# Substitutions in an antibody Fv against ferrous iron transport protein A

The target is ferrous iron transport protein A from Bacillota: MPLPIAPAGEELTVKKVLLDDKNKRHFENLGITIGSKITVVSQVGGNVILKVREGRLALDRTQAMKILV

The starting Fv, with heavy chain (HC) and light chain (LC) each numbered sequentially: VH: QVQLVQSGAEVKKPGASVKVSCKAFGYTFDDAYMHWVRQAPGQGLEWVGWIIMGFPFPKYAQKFQGRVTMTRDTSISTAYMELSRLRSDDTAVYYCARLVLLDDGPDLSWGQGTMVTVSS VL: DIQMTQSPSSVSASVGDRVTIACQASQYISKYLNWYQQRPGKAPQLLIYKASTLDSGVPSRFSGSGSGTDFTLTINSLQPEDFATYYCQQDVDTIWTFGGGTKLEIK

Predicted complex (target, then binder):
């Protein structure tokens, strides 16, 4: 499921990240790759706050829609 | 750059099913959302649902839950929408819309529409 | 589900006029509001995404504004080809919800 519709507070495993040749691999630099463990902390207006490893990360709706769990 | 070609018009009786196809031509990424949107004659646009082409996960509008099935065959770049237990108020043009999420904006393409007529 | 209320349902205007169309969301959608133009017998076409960003090839006489729940589409110096129906649409939660549409008729 795309991240914006995933349940909050649950540890999720990243199954796919939607990318094209124009995009940088910036999700990898943020610690988001296939097999990564992430938790949705909150969502407001399509923007998503994640817990990734020991830190928190803010994604806008477009970025969140690229992450499939 | 991408063209979407939908299957031809359908005439159905109440209680039947219809399956509409949407084939993508040109350079395509499997990393696309395929949306389905319908429009009854003289009415507004109504979202039916989507399927992810490269990850077979569909999402349906609550109104259609239990009557619609969205599938895809990525080997031929084709998405399908099947609507069952048809009734007269399902008469509409059904559009596919292919969305690719790019950092510099959405890449959105529409099919030409498929007229589905449900009459006794 | 998020409801989208669009007004007016129709408007008549002359070439060269300025037209404004309103769209209201039932809950906060940030800026994740799109505008579409649909000409008779054609598929919809994206005009504006993220409330105010023009899609490629869209004339600069189109503009969008708003955030949160209240949004507007403005057409400056109306042209004959702008005779169409316009829809707002939210996409904040992967679900698309369209407004009821505004039919723009030329006097």

All structures and binding outcomes here are computed, not measured.

## Contacts around target Pro2 and Gly45

Trial 1 changes HC Tyr33 to Val, and predicted recognition of the target is far poorer than in the starting design, which remains the baseline. In CDR-H1, the tyrosine rests against target Pro2, Leu18 and Met65 and hydrogen-bonds to the Met65 backbone. The variant cannot be placed reliably on the target. Valine is probably too short to fill this site, and its side chain cannot form the hydrogen bond.

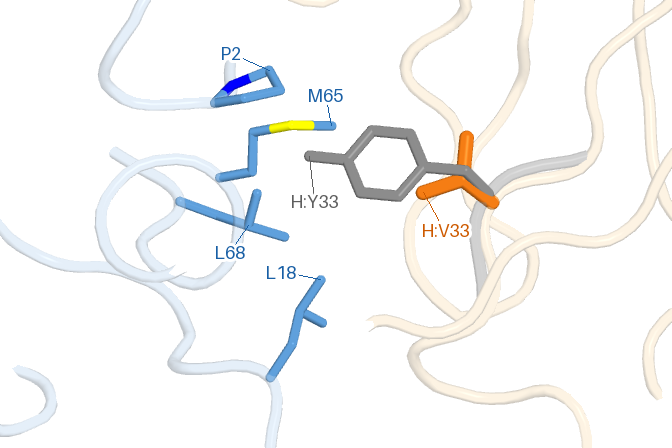
HC Tyr33 to Val, overlaid on the baseline pose, with the old side chain gray, the new one orange and target Pro2, Leu18, Met65 and Leu68 blue. Dashes in these pictures mark polar contacts in a single prediction; the text goes by what most predictions agree on, which may be fewer bonds.

Trial 2 checks HC Trp50 to Phe in silico, and it looks like an upgrade. Both rings contact target Pro2 from CDR-H2, and elsewhere HC Asp103 gains a salt bridge to target Lys22. The smaller ring may fit more easily beside the proline, although the contacts do not establish the cause. The substitution enters the baseline.

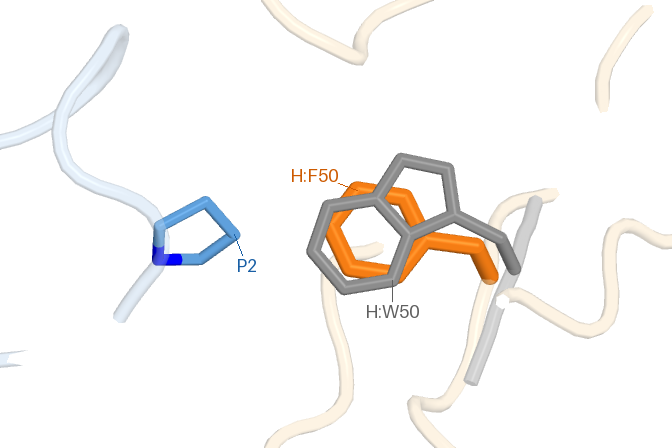
HC Trp50 to Phe, beside target Pro2.

Trial 3 combines LC Tyr28 to Phe with LC Tyr32 to Lys. Benchmarked against the baseline, the variant ranks far lower for predicted binding and is dropped. In the baseline CDR-L1, Tyr28 covers target Val44 and Gly45, while LC Tyr32 meets target Gly45 and Arg61 and hydrogen-bonds to Asn47. No dependable complex emerges for the variant. A lysine near target Arg61 could be repelled, but neither substitution is isolated.

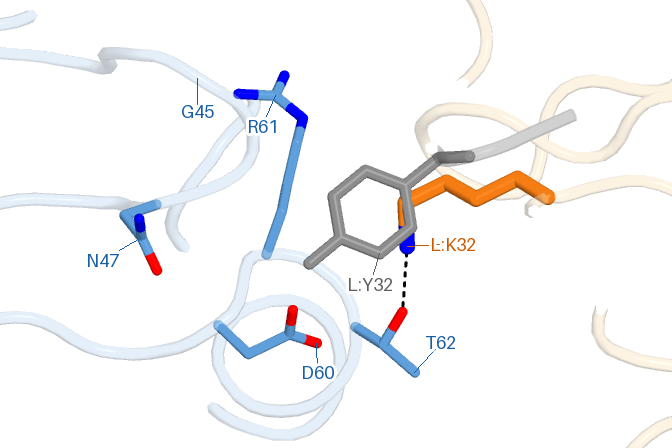
LC Tyr32 to Lys, with target Gly45, Asn47, Asp60, Arg61 and Thr62.

In trial 4, LC Thr94 to Phe, modelled recognition is much poorer than in the baseline, so threonine stays. This CDR-L3 residue touches target Pro2 and Met65, whereas phenylalanine touches Arg61 and Met65. HC Phe50 also loses target Pro2, LC Tyr28 loses target Val44, and HC Asp103 loses its bridge to target Lys22. Such scattered losses suggest that the bulky ring shifts how the Fv sits.

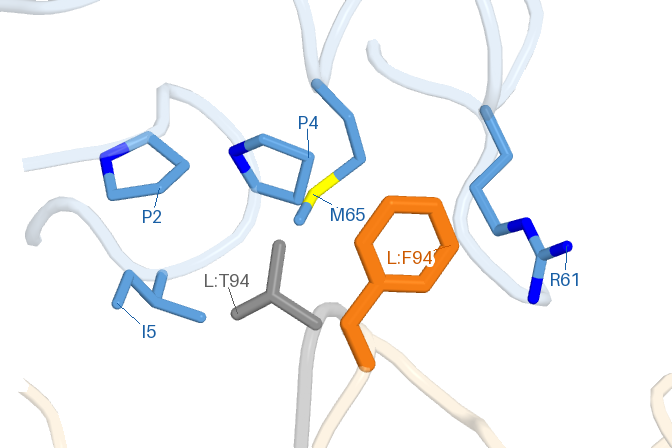
LC Thr94 to Phe, among target Pro2, Pro4, Ile5, Arg61 and Met65.

Trial 5 pairs HC Tyr33 to Phe with LC Thr94 to Arg. In silico this looks like a major downgrade, and neither is kept. Both original residues contact target Pro2 and Met65, but the variant's placement is uncertain. Phenylalanine lacks the hydroxyl for bonding to the Met65 backbone, and arginine brings bulk and charge to a largely nonpolar patch. Either could account for the loss.

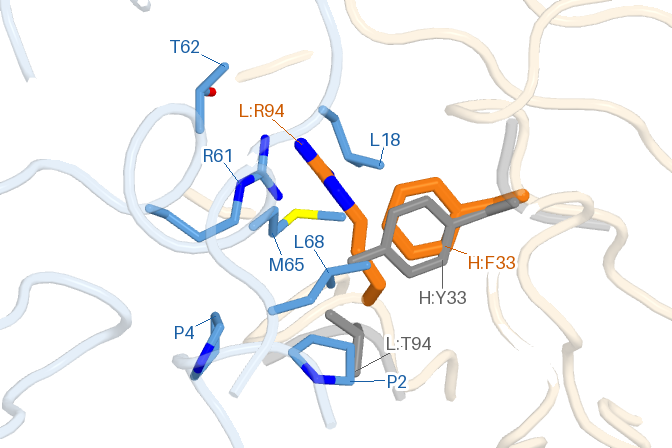
HC Tyr33 to Phe and LC Thr94 to Arg, overlaid on the baseline pose near target Pro2, Leu18, Arg61 and Met65.

## CDR-H2, CDR-H3 and the surrounding loops

Trial 6, HC Leu101 to Ile, ranks about level with the baseline for predicted binding and is not adopted. Leucine in CDR-H3 lies against target Met65 and Lys66. Isoleucine keeps these contacts and adds target Thr62, while the bridge from HC Asp103 to target Lys22 disappears. The site appears to tolerate a differently branched hydrophobic side chain.

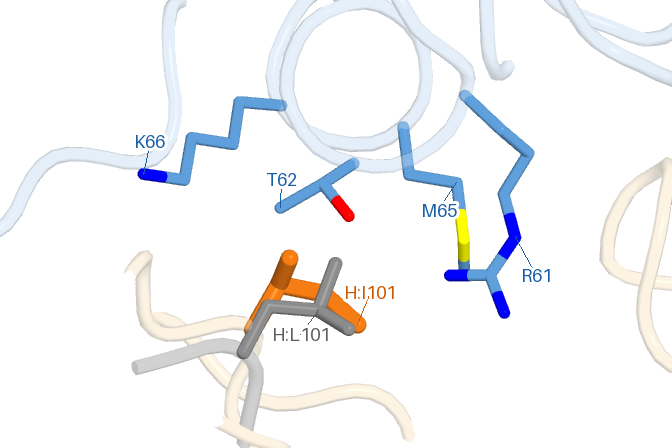
HC Leu101 to Ile, with target Arg61, Thr62, Met65 and Lys66.

Trial 7 introduces HC Phe55 to Glu and LC Tyr32 to Asp. Predicted recognition is far poorer, and the baseline stands. HC Phe55 lies along target Lys15, Lys16 and Leu68, and LC Tyr32 against target Gly45 and Arg61. Acidic residues might seem suited to the basic neighbours, yet no credible bound arrangement results. The rings probably supply packing against the long lysine and arginine side chains that carboxylates cannot replace, though their separate contributions are unknown.

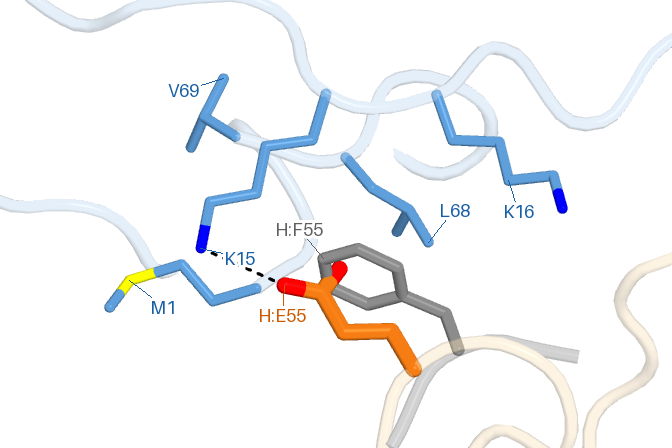
HC Phe55 to Glu, with target Met1, Lys15, Lys16, Leu68 and Val69.

Trial 8 checks HC Phe57 to Leu, which computes as a downgrade and is set aside. The CDR-H2 phenylalanine covers Met1, Pro2 and Ile5 at the target's N-terminus, whereas leucine makes no lasting contact. LC Ile95 picks up target Ile5, and HC Asp103 loses target Lys22. Hydrophobicity alone seems insufficient here without the reach and flat face of the ring.

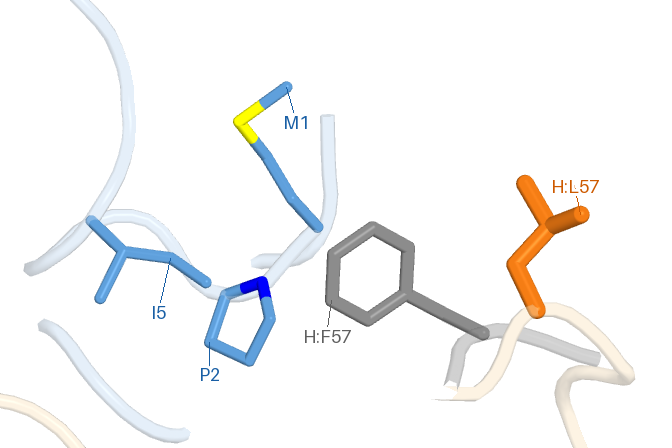
HC Phe57 to Leu, beside target Met1, Pro2 and Ile5.

Trial 9, HC Asp103 to Trp, ranks far below the baseline for predicted binding, so aspartate is retained. This CDR-H3 residue forms salt bridges with target Lys22 and Lys66, and the variant has no well-defined binding mode. The likely cause is that a large neutral ring replaces a compact negative charge in a basic region.

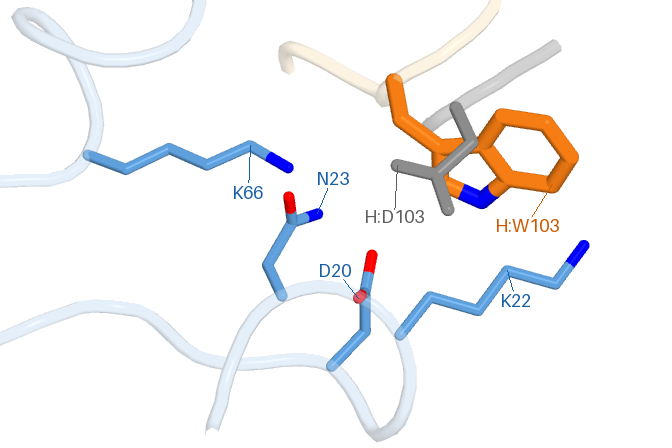
HC Asp103 to Trp, with target Asp20, Lys22, Asn23 and Lys66.

Trial 10 makes HC Tyr33 to Trp together with LC Tyr28 to His. Modelled recognition is poorer than in the baseline, and both are dropped. Tryptophan still meets target Pro2, Leu18 and Met65 but lacks the hydrogen bond to the Met65 backbone. Histidine only grazes target Gly45, where tyrosine covers both Val44 and Gly45, and HC Leu101 loses target Lys66. Any of these losses may contribute.

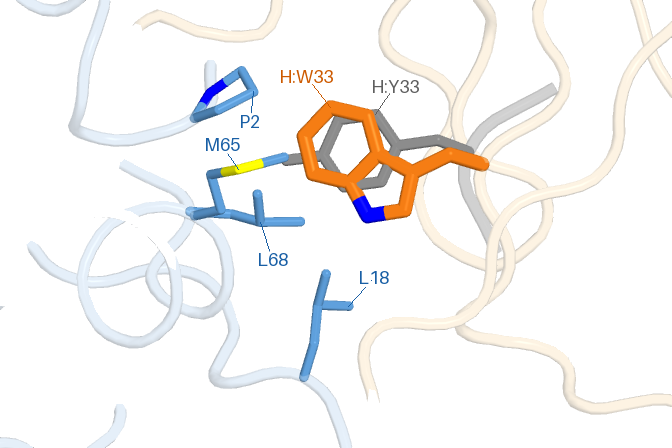
HC Tyr33 to Trp, among target Pro2, Leu18, Met65 and Leu68.

Trial 11 tests HC Leu101 to Met, which looks neutral in silico and leaves the baseline unchanged. Methionine keeps target Met65 and trades Lys66 for Thr62, while HC Asp103 loses its bridge to target Lys22. As with isoleucine, a similarly sized nonpolar residue seems to serve equally well, and that bridge appears dispensable.

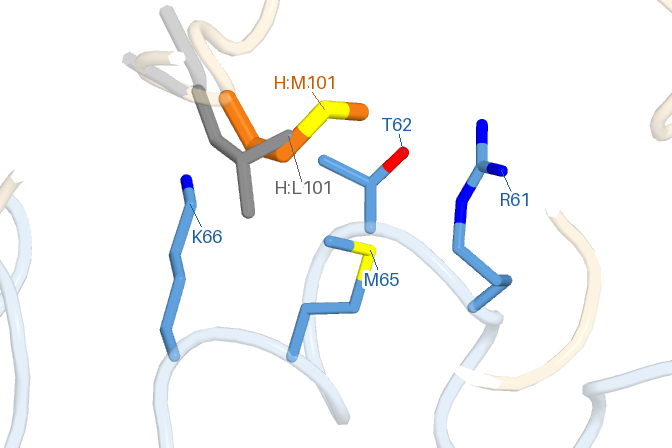
HC Leu101 to Met, with target Arg61, Thr62, Met65 and Lys66.

Trial 12 changes HC Ile52 to Pro. Against the baseline it ranks much lower for predicted binding and is discarded. Isoleucine contacts target Pro2 and Leu68, while the proline variant finds no trustworthy position. Proline may both remove this packing and distort CDR-H2, which also presents HC Phe55 and Phe57.

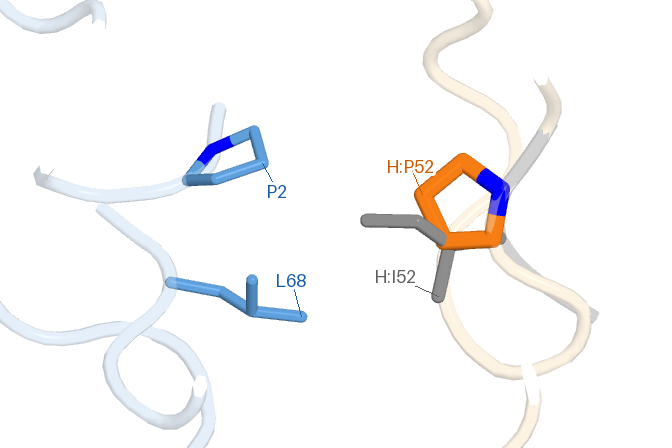
HC Ile52 to Pro, overlaid on the baseline pose beside target Pro2 and Leu68.

## The light-chain loops and the helix bearing target Arg61 and Met65

Trial 13 combines HC Leu101 to Met with LC Ser30 to Asn. Predicted recognition improves over the baseline, and both are carried forward. Where leucine lies against target Met65 and Lys66, methionine contacts Thr62 and Met65 and makes a backbone hydrogen bond to Lys66. HC Asp103 again loses target Lys22. In CDR-L1, asparagine keeps serine's contact with target Gly45 and adds a hydrogen bond to its backbone. Because the methionine alone is neutral, the gain probably comes from the longer reach of asparagine or from the pair acting together.

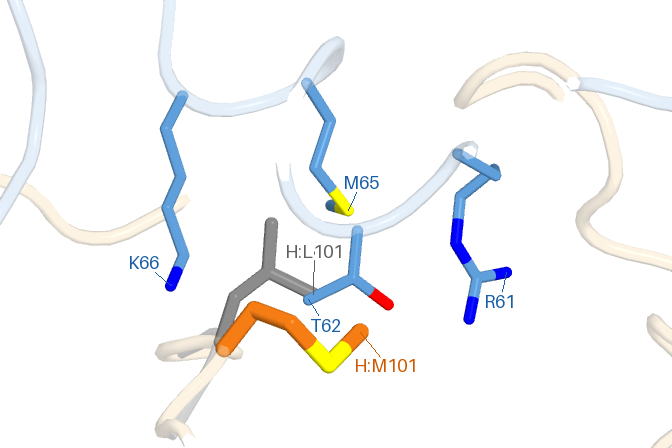
HC Leu101 to Met in the paired variant, with target Arg61, Thr62, Met65 and Lys66.

Trial 14 checks LC Val92 to Ala, which makes little difference in silico and is not kept. Valine in CDR-L3 sits against target Gly45, whereas alanine only brushes Pro4, Gly45, Gly46 and Arg61. LC Tyr32 gains contact with target Asn47, and LC Asn30 loses its hydrogen bond to target Gly45. These changes may offset each other, or that bond may be only part of the explanation for trial 13.

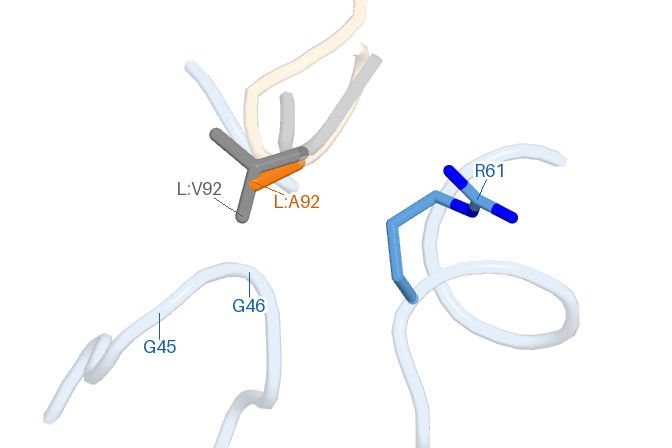
LC Val92 to Ala, with target Gly45, Gly46 and Arg61.

Trial 15, LC Asp93 to Asn, ranks above the baseline for predicted binding and becomes the new baseline. Either residue makes only glancing contact with target Pro4 and Ile5, and HC Asp103 loses a hydrogen bond to target Asn23, so the contacts do not explain the gain. One possibility is that a neutral amide is easier than a charge to place beside this nonpolar surface.

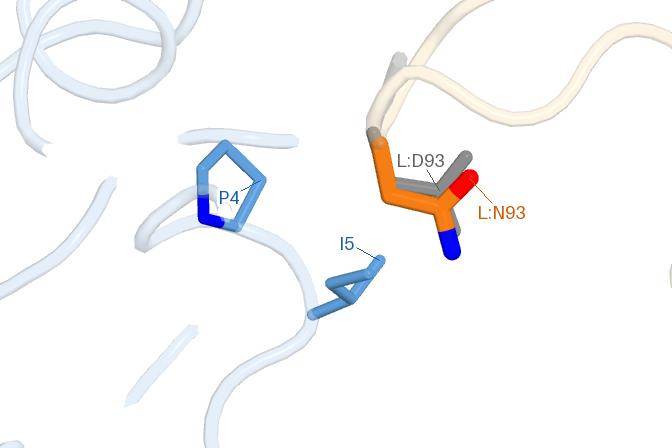
LC Asp93 to Asn, beside target Pro4 and Ile5.

In trial 16, with HC Leu99 to Phe and LC Tyr32 to His, computed recognition is far poorer than in the baseline, and neither is retained. HC Leu99 lies just within reach of target Met65, and LC Tyr32 rests against target Gly45 and Arg61. The variant yields no reliable complex. Phenylalanine could crowd the base of CDR-H3, and histidine offers less surface than tyrosine, but the effects cannot be separated.

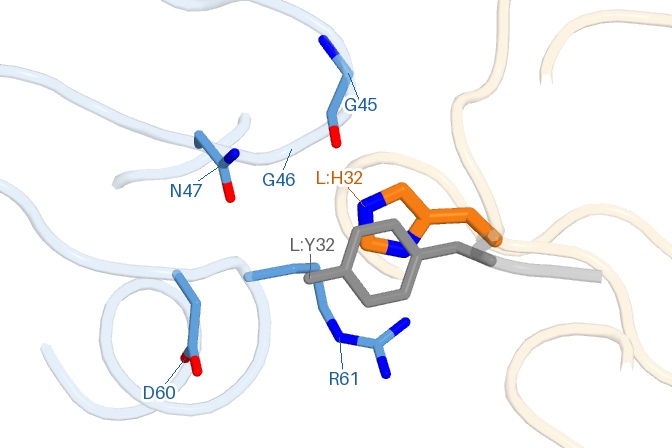
LC Tyr32 to His, overlaid on the baseline pose with target Gly45, Gly46, Asn47, Asp60 and Arg61.

Trial 17 tests LC Val92 to Trp, which looks like a large downgrade in silico, so valine stays. Tryptophan keeps target Gly45 and adds Val44, but LC Tyr28 loses both, and HC Lys59 loses target Ile5. LC Tyr32 gains a hydrogen bond to target Asn47, while LC Asp91 and LC Thr94 gain packing with target Arg61 and Met65, respectively. The indole appears to displace LC Tyr28 at a cost the new contacts do not repay.

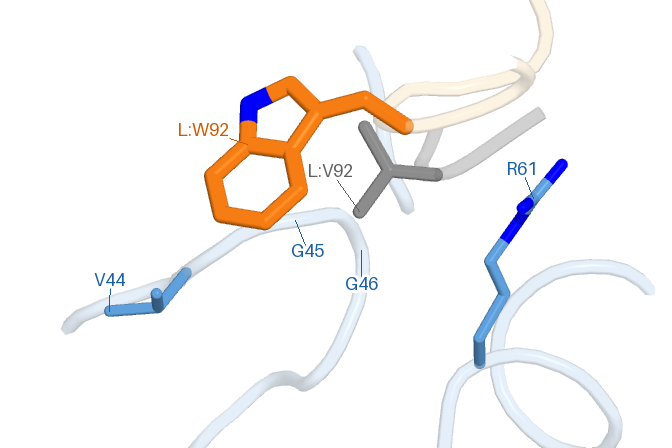
LC Val92 to Trp, with target Val44, Gly45, Gly46 and Arg61.

## The whole interface

The top-ranked design carries HC Trp50 to Phe, HC Leu101 to Met, LC Ser30 to Asn and LC Asp93 to Asn, and its predicted binding is far better than that of the starting Fv.

Its sequence is: VH: QVQLVQSGAEVKKPGASVKVSCKAFGYTFDDAYMHWVRQAPGQGLEWVGFIIMGFPFPKYAQKFQGRVTMTRDTSISTAYMELSRLRSDDTAVYYCARLVMLDDGPDLSWGQGTMVTVSS VL: DIQMTQSPSSVSASVGDRVTIACQASQYINKYLNWYQQRPGKAPQLLIYKASTLDSGVPSRFSGSGSGTDFTLTINSLQPEDFATYYCQQDVNTIWTFGGGTKLEIK

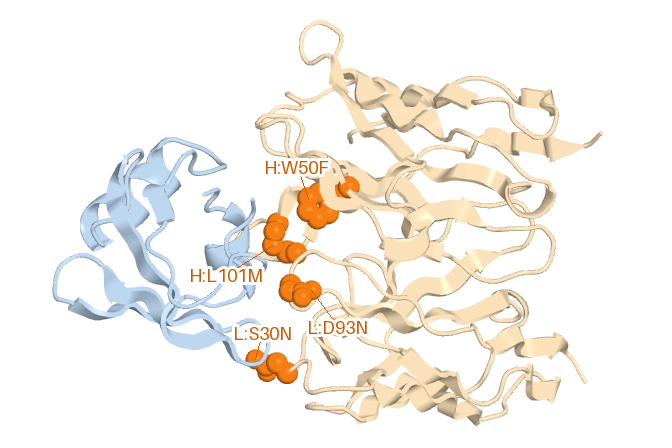
The final complex, with the target pale blue, the binder pale orange and side chains that differ from the start as orange spheres.

The predictions favor an aromatic and hydrophobic heavy-chain surface over the target's N-terminus, Met65 and Leu68. HC Tyr33 supplies both a ring and a hydroxyl for the target Met65 backbone. Phenylalanine is preferred to tryptophan at HC position 50 and to leucine at HC position 57, with HC Ile52 and Phe55 completing the patch. HC position 101 accepts leucine, isoleucine or methionine, and HC Asp103 provides a compact acid for target Lys66.

On the light chain, the predictions favor tyrosines at positions 28 and 32 around target Val44, Gly45 and Arg61, although these are varied only in pairs. They also favor asparagine at LC position 30 for the target Gly45 backbone, a neutral amide at LC position 93 and small side chains at LC positions 92 and 94. The salt bridge from LC Asp91 to target Arg61 is present in both starting and final designs, as are the hydrogen bonds from HC Asp31 to target Leu19 and HC Gly54 to target Lys16, but their importance is untested.

The changes to avoid, by these predictions, are large rings at LC positions 92 and 94 or HC position 103, proline at HC position 52, and smaller aliphatic residues in place of HC Tyr33 or Phe57. Every variant that replaces an interface ring with a charged residue also has much poorer predicted binding, even where the charge complements the target.